Antibody Fv variants against a Laceyella carboxypeptidase regulatory-like domain-containing protein

Target, the carboxypeptidase regulatory-like domain-containing protein from Laceyella (residues unprefixed): MMRTPTPLILLLCCLLSACGGTAETANPHPSAMPEQASPPKALTDVSGQVLDQLGNPLPGVIVTPIPTGSHPVALPRIVRYTDANGKFTWPVPPGTYDFTFQCNGYLGQRISVDTTKTKAPITVRLMPAK

Starting Fv (heavy chain H:, light chain L:, each numbered sequentially): VH: QVQLVQSGAEVKKPGSSVKVSCKASGGSFSLSGISWVRQAPGQGLEYLGWIYVDNGYTKYNEKFKGRVTITADKSTSTAYMELSSLRSEDTAVYYCARKDLTPDPYDDTEYWGQGTMVTVSS VL: DVVMTQSPLSLPVTLGQPASISCRSSQSLLFSDGNTYLYWFQQRPGQSPRRLIYKASNRDSGVPDRFSGSGSGTDFTLKISRVEAEDVGVYYCMQGLYLQDTFGQGTKLEIK

Predicted structure:
């Protein structure tokens, strides 16, 4: 009879304070297109996982999409955080972005994303700051 | 308690520049966004621009194209707004507003500075 | 450009009576995360603006429960169930979905 690994849940709770933000409790994923006022605009989920240099998931990482295209986008001025498993999802309008990743104790990271080309989840690895 | 303290009133001549400071105390400055908003005498609120403090990204109101620069200094917890090529119609009270960026989608905190009167007269 | 249109622009109200302010956005303020990025501000005479309502219907900390926000998509309402003397001022709606915030023209609430 094998017991499920309860220590992992407790360990994740202890790690949530490491990045200076709180790990995002599961924000609702849009399971459907947002409500529309005129022609619908498709949103694209940019998703991924943030890991430390040892491959451990990093919860509480600040994830910020910065539009780099020339067209205006509807994008609220908020950030999202990685969850307990280091995962994030950002629903963004189609376009090009620089996604930035910030966590206390780690060097920041920036990843260029073109939503028409990038379909798979991205893996981000943060290196410790000295 | 979070407070925003702005620099004092300024009297400027047309064609010059003004730089207004906004010093934050309390909270985490690096996890915030700073907006700048102005109000001409007897008029409504007008947005100038925004900065994400953590990465330095800015977005400006197109009306002010090229005349507004917003910066932030994490080491002093101070944001700045500079408006160049001043005109008499730039006479207004200039406000900074701080929005704490939190992971809770329903707890969205915002604070305002006391305002800085900028008078542009020849 | 997102245009925010308030009505009325002037709102005289008898003490203790309800007040209602409408705001219409030229674009939907609903985002795919399920939030509606519409905000209400109060500016008392001689003071800085103060946020009352965030994300359409949530009262900010310290805001009396006589204030309520409602609406979705493009049409929004701020209600004051019983107007008090301290409620005198100008009320603004604002959208925060597009990266450039946009304010309504303001509604001046006065006690008649």
């Amino acid at each position: 009879m094998m017991r499920t690994p309860t220590p992992l849940i407790l360990l994740l709770c202890c790690l949530l304070s490491a990045c200076g933000g709180t790990a995002e409790t599961a924000n609702p994923h849009p399971s459907a297109m947002p409500e529309q006022a005129s022609p619908p605009k498709a949103l694209t989920d940019v998703s991924g996982q943030v890991l430390d240099q040892l491959g451990n998931p990093l919860p509480g990482v600040i994830v910020t999409p910065i539009p780099t295209g020339s067209h205006p986008v509807a994008l609220p001025r908020i950030v999202r955080y990685t969850d307990a498993n280091g995962k994030f999802t950002w629903p963004v309008p189609p376009g090009t972005y620089d996604f930035t990743f910030q966590c206390n104790g780690y060097l920041g990271q920036r990843i260029s994303v073109d939503t028409t080309k990038t379909k798979a989840p991205i893996t981000v690895r943060l290196m410790p700051a000295k | 308690q979070v407070q925003l303290v702005q620099s004092g009133a300024e009297v400027k001549k047309p064609g010059s520049s003004v730089k207004v400071s906004c010093k934050a105390s309390g909270g985490s400055f690096s996890l915030s966004g700073i907006s700048w908003v102005r109000q001409a005498p007897g008029q409504g609120l007008e947005y100038l621009g925004w900065i994400y403090v953590d990465n330095g990204y800015t977005k400006y109101n197109e009306k002010f194209k090229g005349r507004v620069t917003i910066t932030a200094d994490k080491s002093t917890s101070t944001a700045y707004m500079e408006l160049s090529s001043l005109r008499s119609e730039d006479t207004a009270v200039y406000y900074c507003a701080r929005k704490d960026l939190t992971p809770d989608p329903y707890d969205d905190t915002e604070y305002w500075g006391q305002g800085t009167m900028v008078t542009v007269s020849s | 450009d997102v245009v925010m249109t308030q009505s009325p622009l002037s709102l005289p109200v008898t003490l203790g009576q309800p007040a209602s302010i409408s705001c219409r956005s030229s674009q939907s303020l609903l985002f795919s995360d399920g939030n509606t990025y519409l905000y209400w501000f109060q500016q008392r005479p001689g003071q800085s603006p103060r946020r009352l309502i965030y994300k359409a219907s949530n009262r900010d900390s310290g805001v009396p429960d006589r204030f309520s926000g409602s609406g979705s998509g493009t049409d929004f309402t701020l209600k004051i169930s019983r107007v008090e003397a301290e409620d005198v001022g100008v009320y603004y709606c604002m959208q925060g979905l597009y990266l450039q915030d946009t304010f309504g023209q303001g509604t001046k609430l006065e006690i008649k």

All structures and binding effects described here were predicted by computation, and none was measured.

Mutant 1. L:L97W changed a CDR-L3 leucine that lay against A74 and P76 and shared a backbone hydrogen bond with L75. Binding to the target, given this change, was predicted to drop sharply. No reliable pose emerged, so new contacts could not be assigned. The indole was possibly too bulky for a spot where the two backbones met. The starting Fv remained the parent sequence.

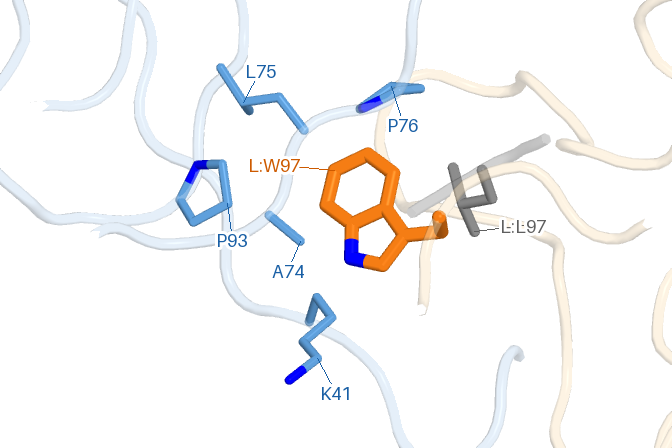
L:L97W near A74, L75 and P76, with the old side chain gray, the new one orange and target residues blue. Here and below, any dashes link polar atoms that lie close in one sampled model; a bond that most other predictions lack is treated as absent in the text.

Mutant 2. L:F31W+L:S32V changed CDR-L1 neighbors that touched P76 and L43, respectively. In this variant, the modelled interaction was roughly preserved. In a shifted pose, L:W31 spread over L43, A74, P76 and P93, while L:V32 met L43 and P91. The wider hydrophobic contact brought no evident benefit, and the pair was not kept.

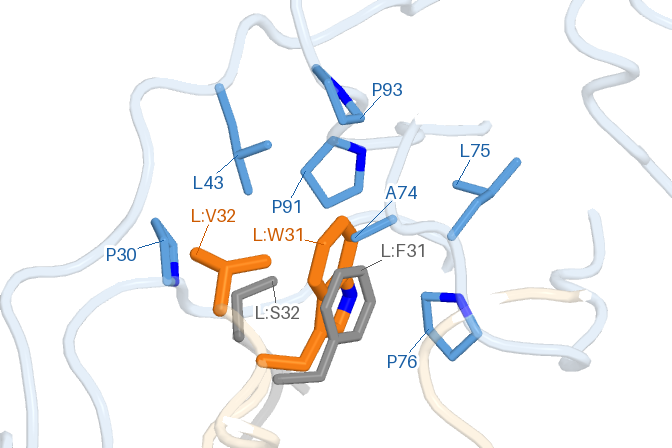
L:F31W+L:S32V with L43, A74, P76, P91 and P93.

Mutant 3. H:D100S+H:P103D altered CDR-H3, where H:D100 had no lasting target contact and H:P103 rested on T22, E24 and Y81. When it came to this pair, predicted binding got better. H:S100 also lacked a steady partner, H:D103 lay against I78, and the H:L101 backbone traded its hydrogen bond to Y81 for one to the V79 backbone. That pairing may have seated the loop better, though neither change could be credited alone. This mutant became the parent sequence.

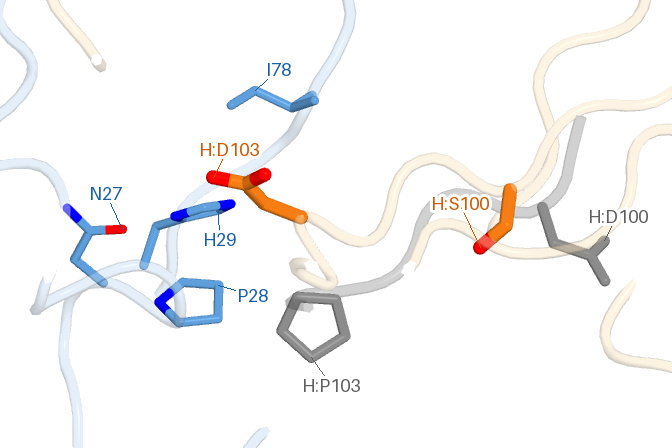
H:D100S+H:P103D with N27, P28, H29 and I78, the old binder overlaid on the new pose.

Mutant 4. L:Y37F removed the hydroxyl from a CDR-L1 tyrosine that sat against P76. Computed binding, given this change, fell steeply. The ring still met P76, but the pose moved, bringing H:L101 onto R77 and L:L30 onto M33. These contacts did not explain the loss, although the hydroxyl may have helped organize the binder's own loops. The tyrosine was retained.

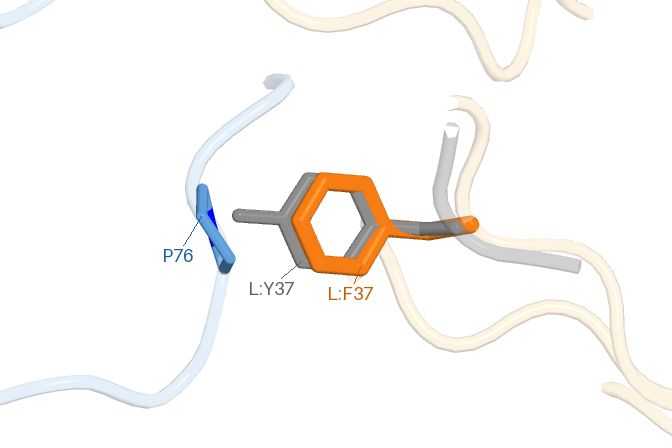
L:Y37F beside P76.

Mutant 5. H:W50D+H:P105S replaced a CDR-H2 tryptophan lying against R77 and a CDR-H3 proline with no stable target contact. In this variant, the predicted interaction was greatly weakened. H:D50 touched R77 and formed a salt bridge with it, but the altered pose put the positive H:K59 and H:K99 near that arginine. H:Y52 also lost I66, and L:Y98 lost V73. An aromatic face probably suited R77 better than another charge, though H:P105S may have contributed. Both changes were dropped.

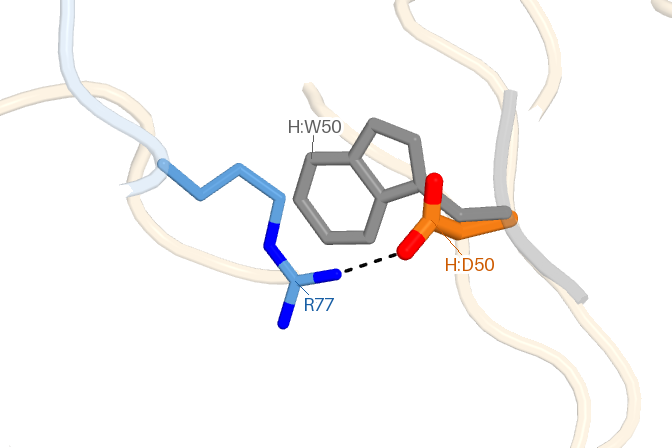
H:W50D beside R77, the old binder overlaid on the new pose.

Mutant 6. L:L30F+L:Y98R changed a CDR-L1 leucine without a steady target partner and a CDR-L3 tyrosine covering V73 and A74. As for this pair, modelled binding got much worse. The binder shifted, L:F30 only grazed A32, L:R98 held A74 without V73, and H:N55 lost Q102. Arginine was plausibly a poor cover for this nonpolar stretch, but its effect was not isolated. The parent sequence stood.

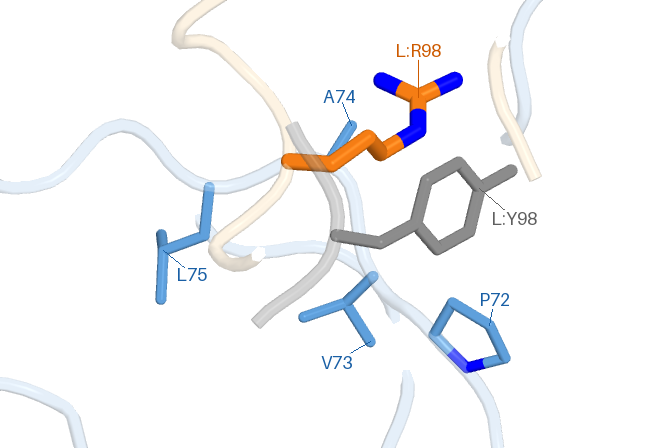
L:Y98R with P72, V73, A74 and L75.

Mutant 7. H:N55Q+L:D101E lengthened two side chains by a methylene each. H:N55 in CDR-H2 had touched T100 and Q102 and hydrogen-bonded to T100, while L:D101 in CDR-L3 had formed a salt bridge with R77. Binding, given these changes, was predicted to drop. H:Q55 kept both neighbors but moved its hydrogen bond to Q102, and L:E101 lay against R77 with the bridge intact. The pose shifted, suggesting that reach mattered at one or both sites. Neither change was kept.

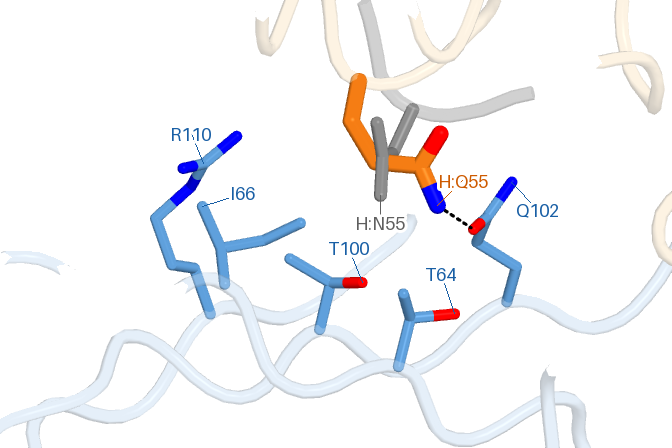
H:N55Q with T64, T100 and Q102.

Mutant 8. H:N55Y changed only that asparagine, with its T100 hydrogen bond and Q102 contact. In this variant, the computed interaction was severely weakened. The tyrosine lay across T64, T100 and Q102 in a displaced pose, without the hydrogen bond. Together with mutant 7, this suggested a preference for a short polar side chain, and asparagine stayed.

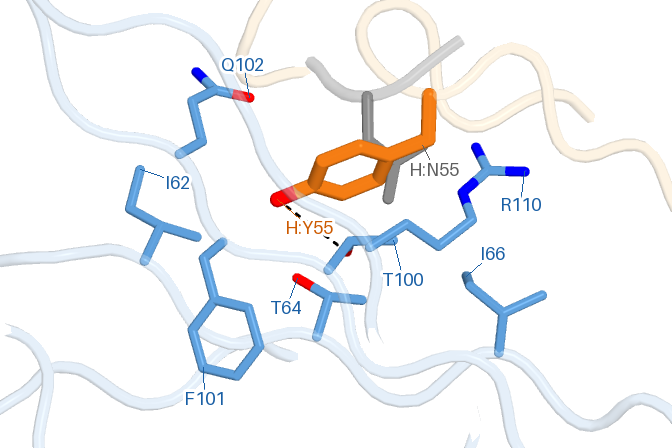
H:N55Y with T64, T100, Q102 and R110.

Mutant 9. H:L101Y replaced the CDR-H3 leucine that rested on V79 and paired with its backbone. When it came to this change, predicted binding got far worse. The complex could not be modelled with confidence. A larger ring with a polar tip might have disturbed the backbone pairing, but no contacts were available to confirm it. The leucine was kept.

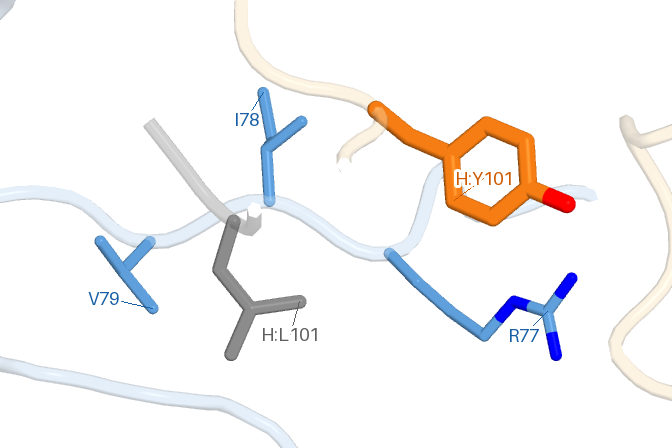
H:L101Y with R77, I78 and V79, the variant overlaid on the earlier design's pose.

Mutant 10. H:D103W changed the CDR-H3 aspartate adjoining I78. Expected binding, given this change, dropped substantially. The tryptophan met E24 instead, the pose moved, and H:D54 lost Q102. The large ring may have drawn the loop into a less favorable placement. The parent sequence was unchanged.

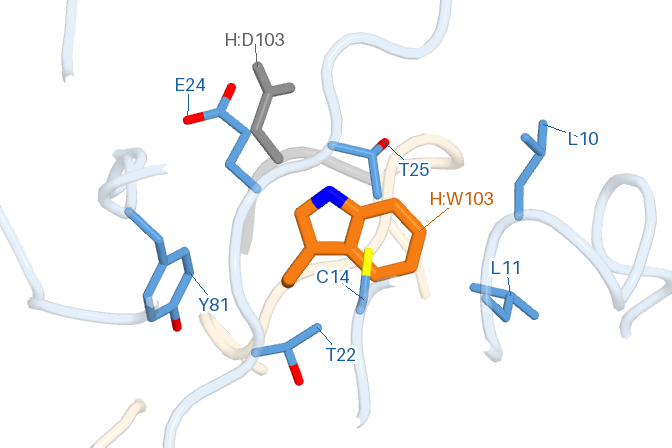
H:D103W with T22, E24 and Y81, the old binder overlaid on the new pose.

Mutant 11. H:D54I replaced a CDR-H2 aspartate that touched Q102. In this variant, the predicted interaction was strengthened. Isoleucine kept Q102 and also reached I62. A branched hydrocarbon probably suited that hydrophobic neighbor and avoided the cost of partly burying a carboxylate. The change was carried into the parent sequence.

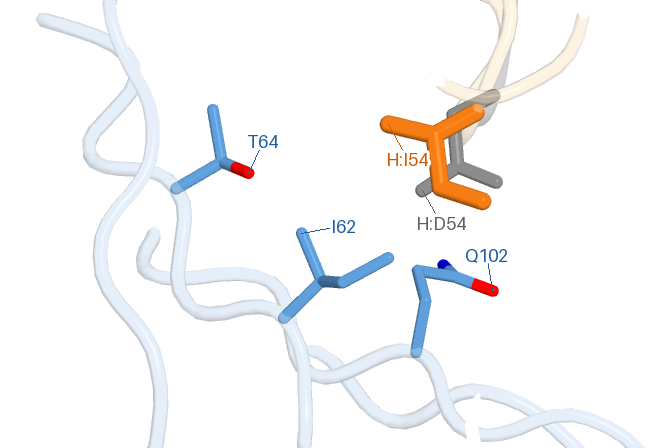
H:D54I with I62, T64 and Q102.

Mutant 12. H:L101F+L:L99W enlarged the CDR-H3 leucine paired with V79 and a CDR-L3 leucine touching P67 and R77. As for this pair, computed binding got worse. H:F101 kept the backbone bond, but its side chain met R77 instead of V79, and H:D103 lost I78. L:W99 contacted I66, P67, L75 and R77 and hydrogen-bonded to the L75 backbone. Crowding around R77 by either ring may have outweighed these additions. Both leucines stayed.

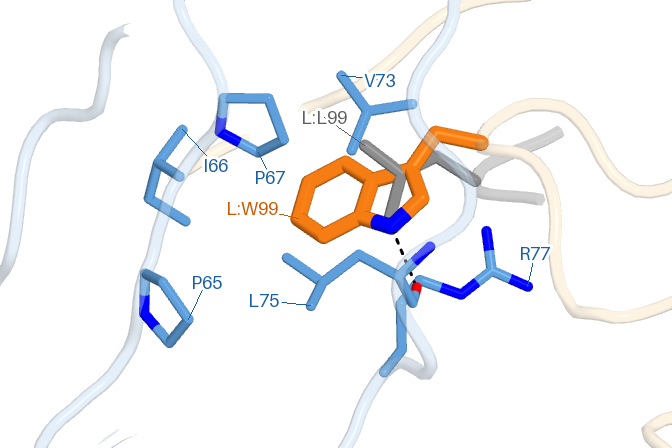
L:L99W with I66, P67, L75 and R77.

Mutant 13. H:L31Y changed a CDR-H1 leucine resting on I62. Binding, given this change, was predicted to decline. The tyrosine touched G20 and I62. In the shifted pose, H:S35 hydrogen-bonded to R77, L:L99 paired with the L75 backbone, and L:F31 exchanged L43 for L75. H:I54 lost I62, so the ring may have displaced a useful contact. The mutant was set aside.

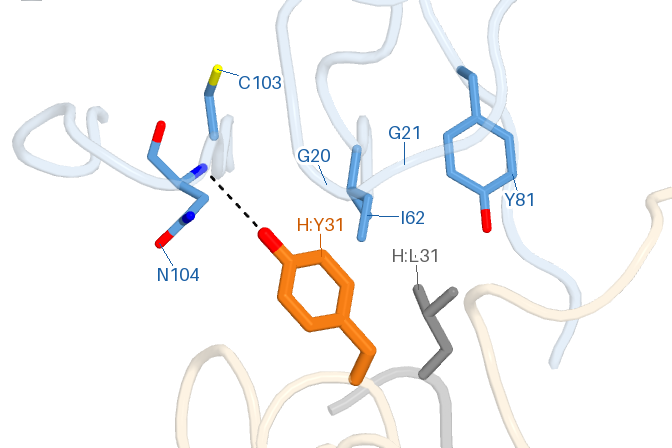
H:L31Y with G20, I62 and Y81.

Mutant 14. H:Y106S+H:T109F changed two CDR-H3 residues with no persistent target contact. In this variant, the modelled interaction was strengthened. H:S106 still had no steady partner, and H:F109 merely brushed R77. As the pose adjusted, H:K99 settled against R77 and hydrogen-bonded to its backbone, and L:Y98 gained P72, while H:D103 lost I78 and L:S32 lost L43. The benefit was probably indirect, through loop shape, and could not be assigned to either change. Both entered the parent sequence.

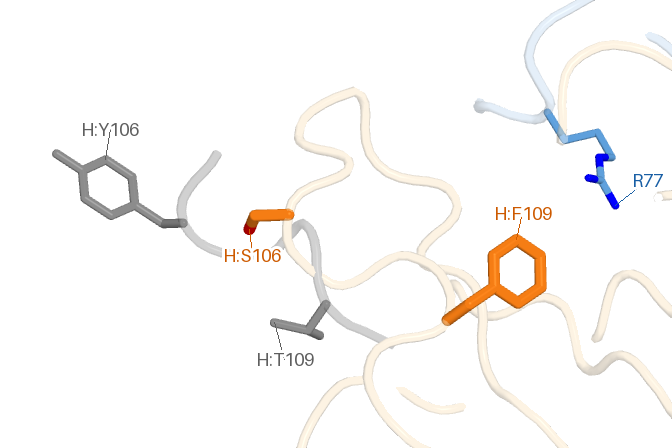
H:Y106S+H:T109F with R77, the old binder overlaid on the new pose.

Mutant 15. H:S100R replaced a CDR-H3 serine in marginal contact with R77. When it came to this change, predicted binding got worse. The new arginine likewise only skimmed R77, and H:K99 lost its hydrogen bond to the R77 backbone. Extra bulk or positive charge beside the lysine may have unsettled it. The serine was retained.

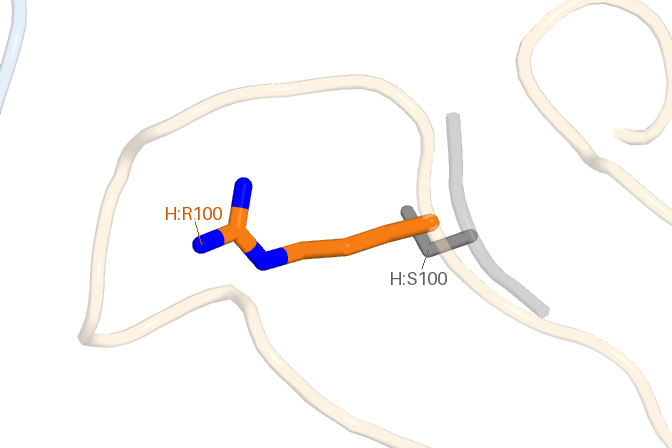
H:S100R, with no target residue close enough to be drawn.

Mutant 16. H:I54W+L:G96E changed the CDR-H2 isoleucine on I62 and Q102 and a CDR-L3 glycine that scarcely reached R77. Computed binding, given this pair, dropped. H:W54 kept both partners and added V79 and a hydrogen bond to T64, while L:E96 formed a salt bridge with R77. The pose moved, bringing H:L101 and H:D103 onto I78 and loosening the packing of H:N55 against T100. H:K99 lost its packing and hydrogen bond with R77 and sat near its like charge. These losses probably outweighed the gains, and neither change was kept.

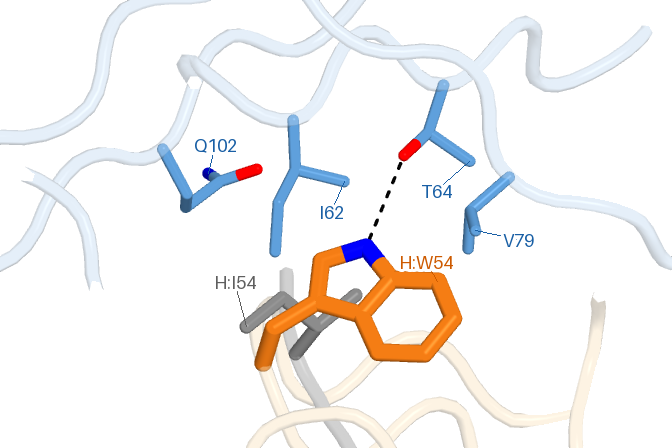
H:I54W with I62, T64, V79 and Q102.

The best design was mutant 14, which carried H:D54I+H:D100S+H:P103D+H:Y106S+H:T109F and an unchanged light chain. It was predicted to bind far better than the starting Fv, with a confidently modelled interface.

Final sequence: VH: QVQLVQSGAEVKKPGSSVKVSCKASGGSFSLSGISWVRQAPGQGLEYLGWIYVINGYTKYNEKFKGRVTITADKSTSTAYMELSSLRSEDTAVYYCARKSLTDDPSDDFEYWGQGTMVTVSS VL: DVVMTQSPLSLPVTLGQPASISCRSSQSLLFSDGNTYLYWFQQRPGQSPRRLIYKASNRDSGVPDRFSGSGSGTDFTLKISRVEAEDVGVYYCMQGLYLQDTFGQGTKLEIK

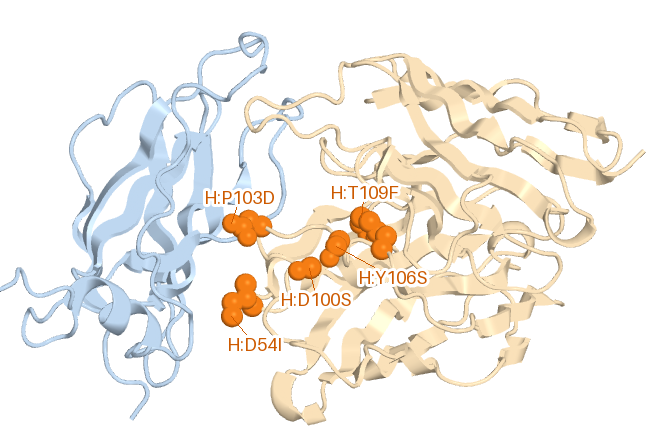
The whole final complex, with the target pale blue, the binder pale orange and side chains differing from the start as orange spheres.

The predictions favored a binder built around R77, with an aromatic face at H:W50, a short acid at L:D101, leucine at L:L99 and a hydrogen bond from H:K99 to the arginine's backbone. The adjoining P72 to P76 stretch was best covered by the rings of L:F31, L:Y37 and L:Y98. Leucines at L:L97 and H:L101 suited the backbone pairings with L75 and V79. On the target's strands, the models favored an aliphatic H:I54 at I62, a short amide at H:N55 for T100, and the tyrosines H:Y52 and H:Y57 over I66.

The predictions disfavored aromatic replacements for L:L97, H:L31, H:N55, H:L101 and H:D103, removal of the L:Y37 hydroxyl, and arginine in place of H:S100. Extra acids facing R77 also fared poorly, though they were tested only alongside other changes. Added contacts often came without better predicted binding, whereas CDR-H3 changes that hardly touched the target could help, apparently by positioning their neighbors.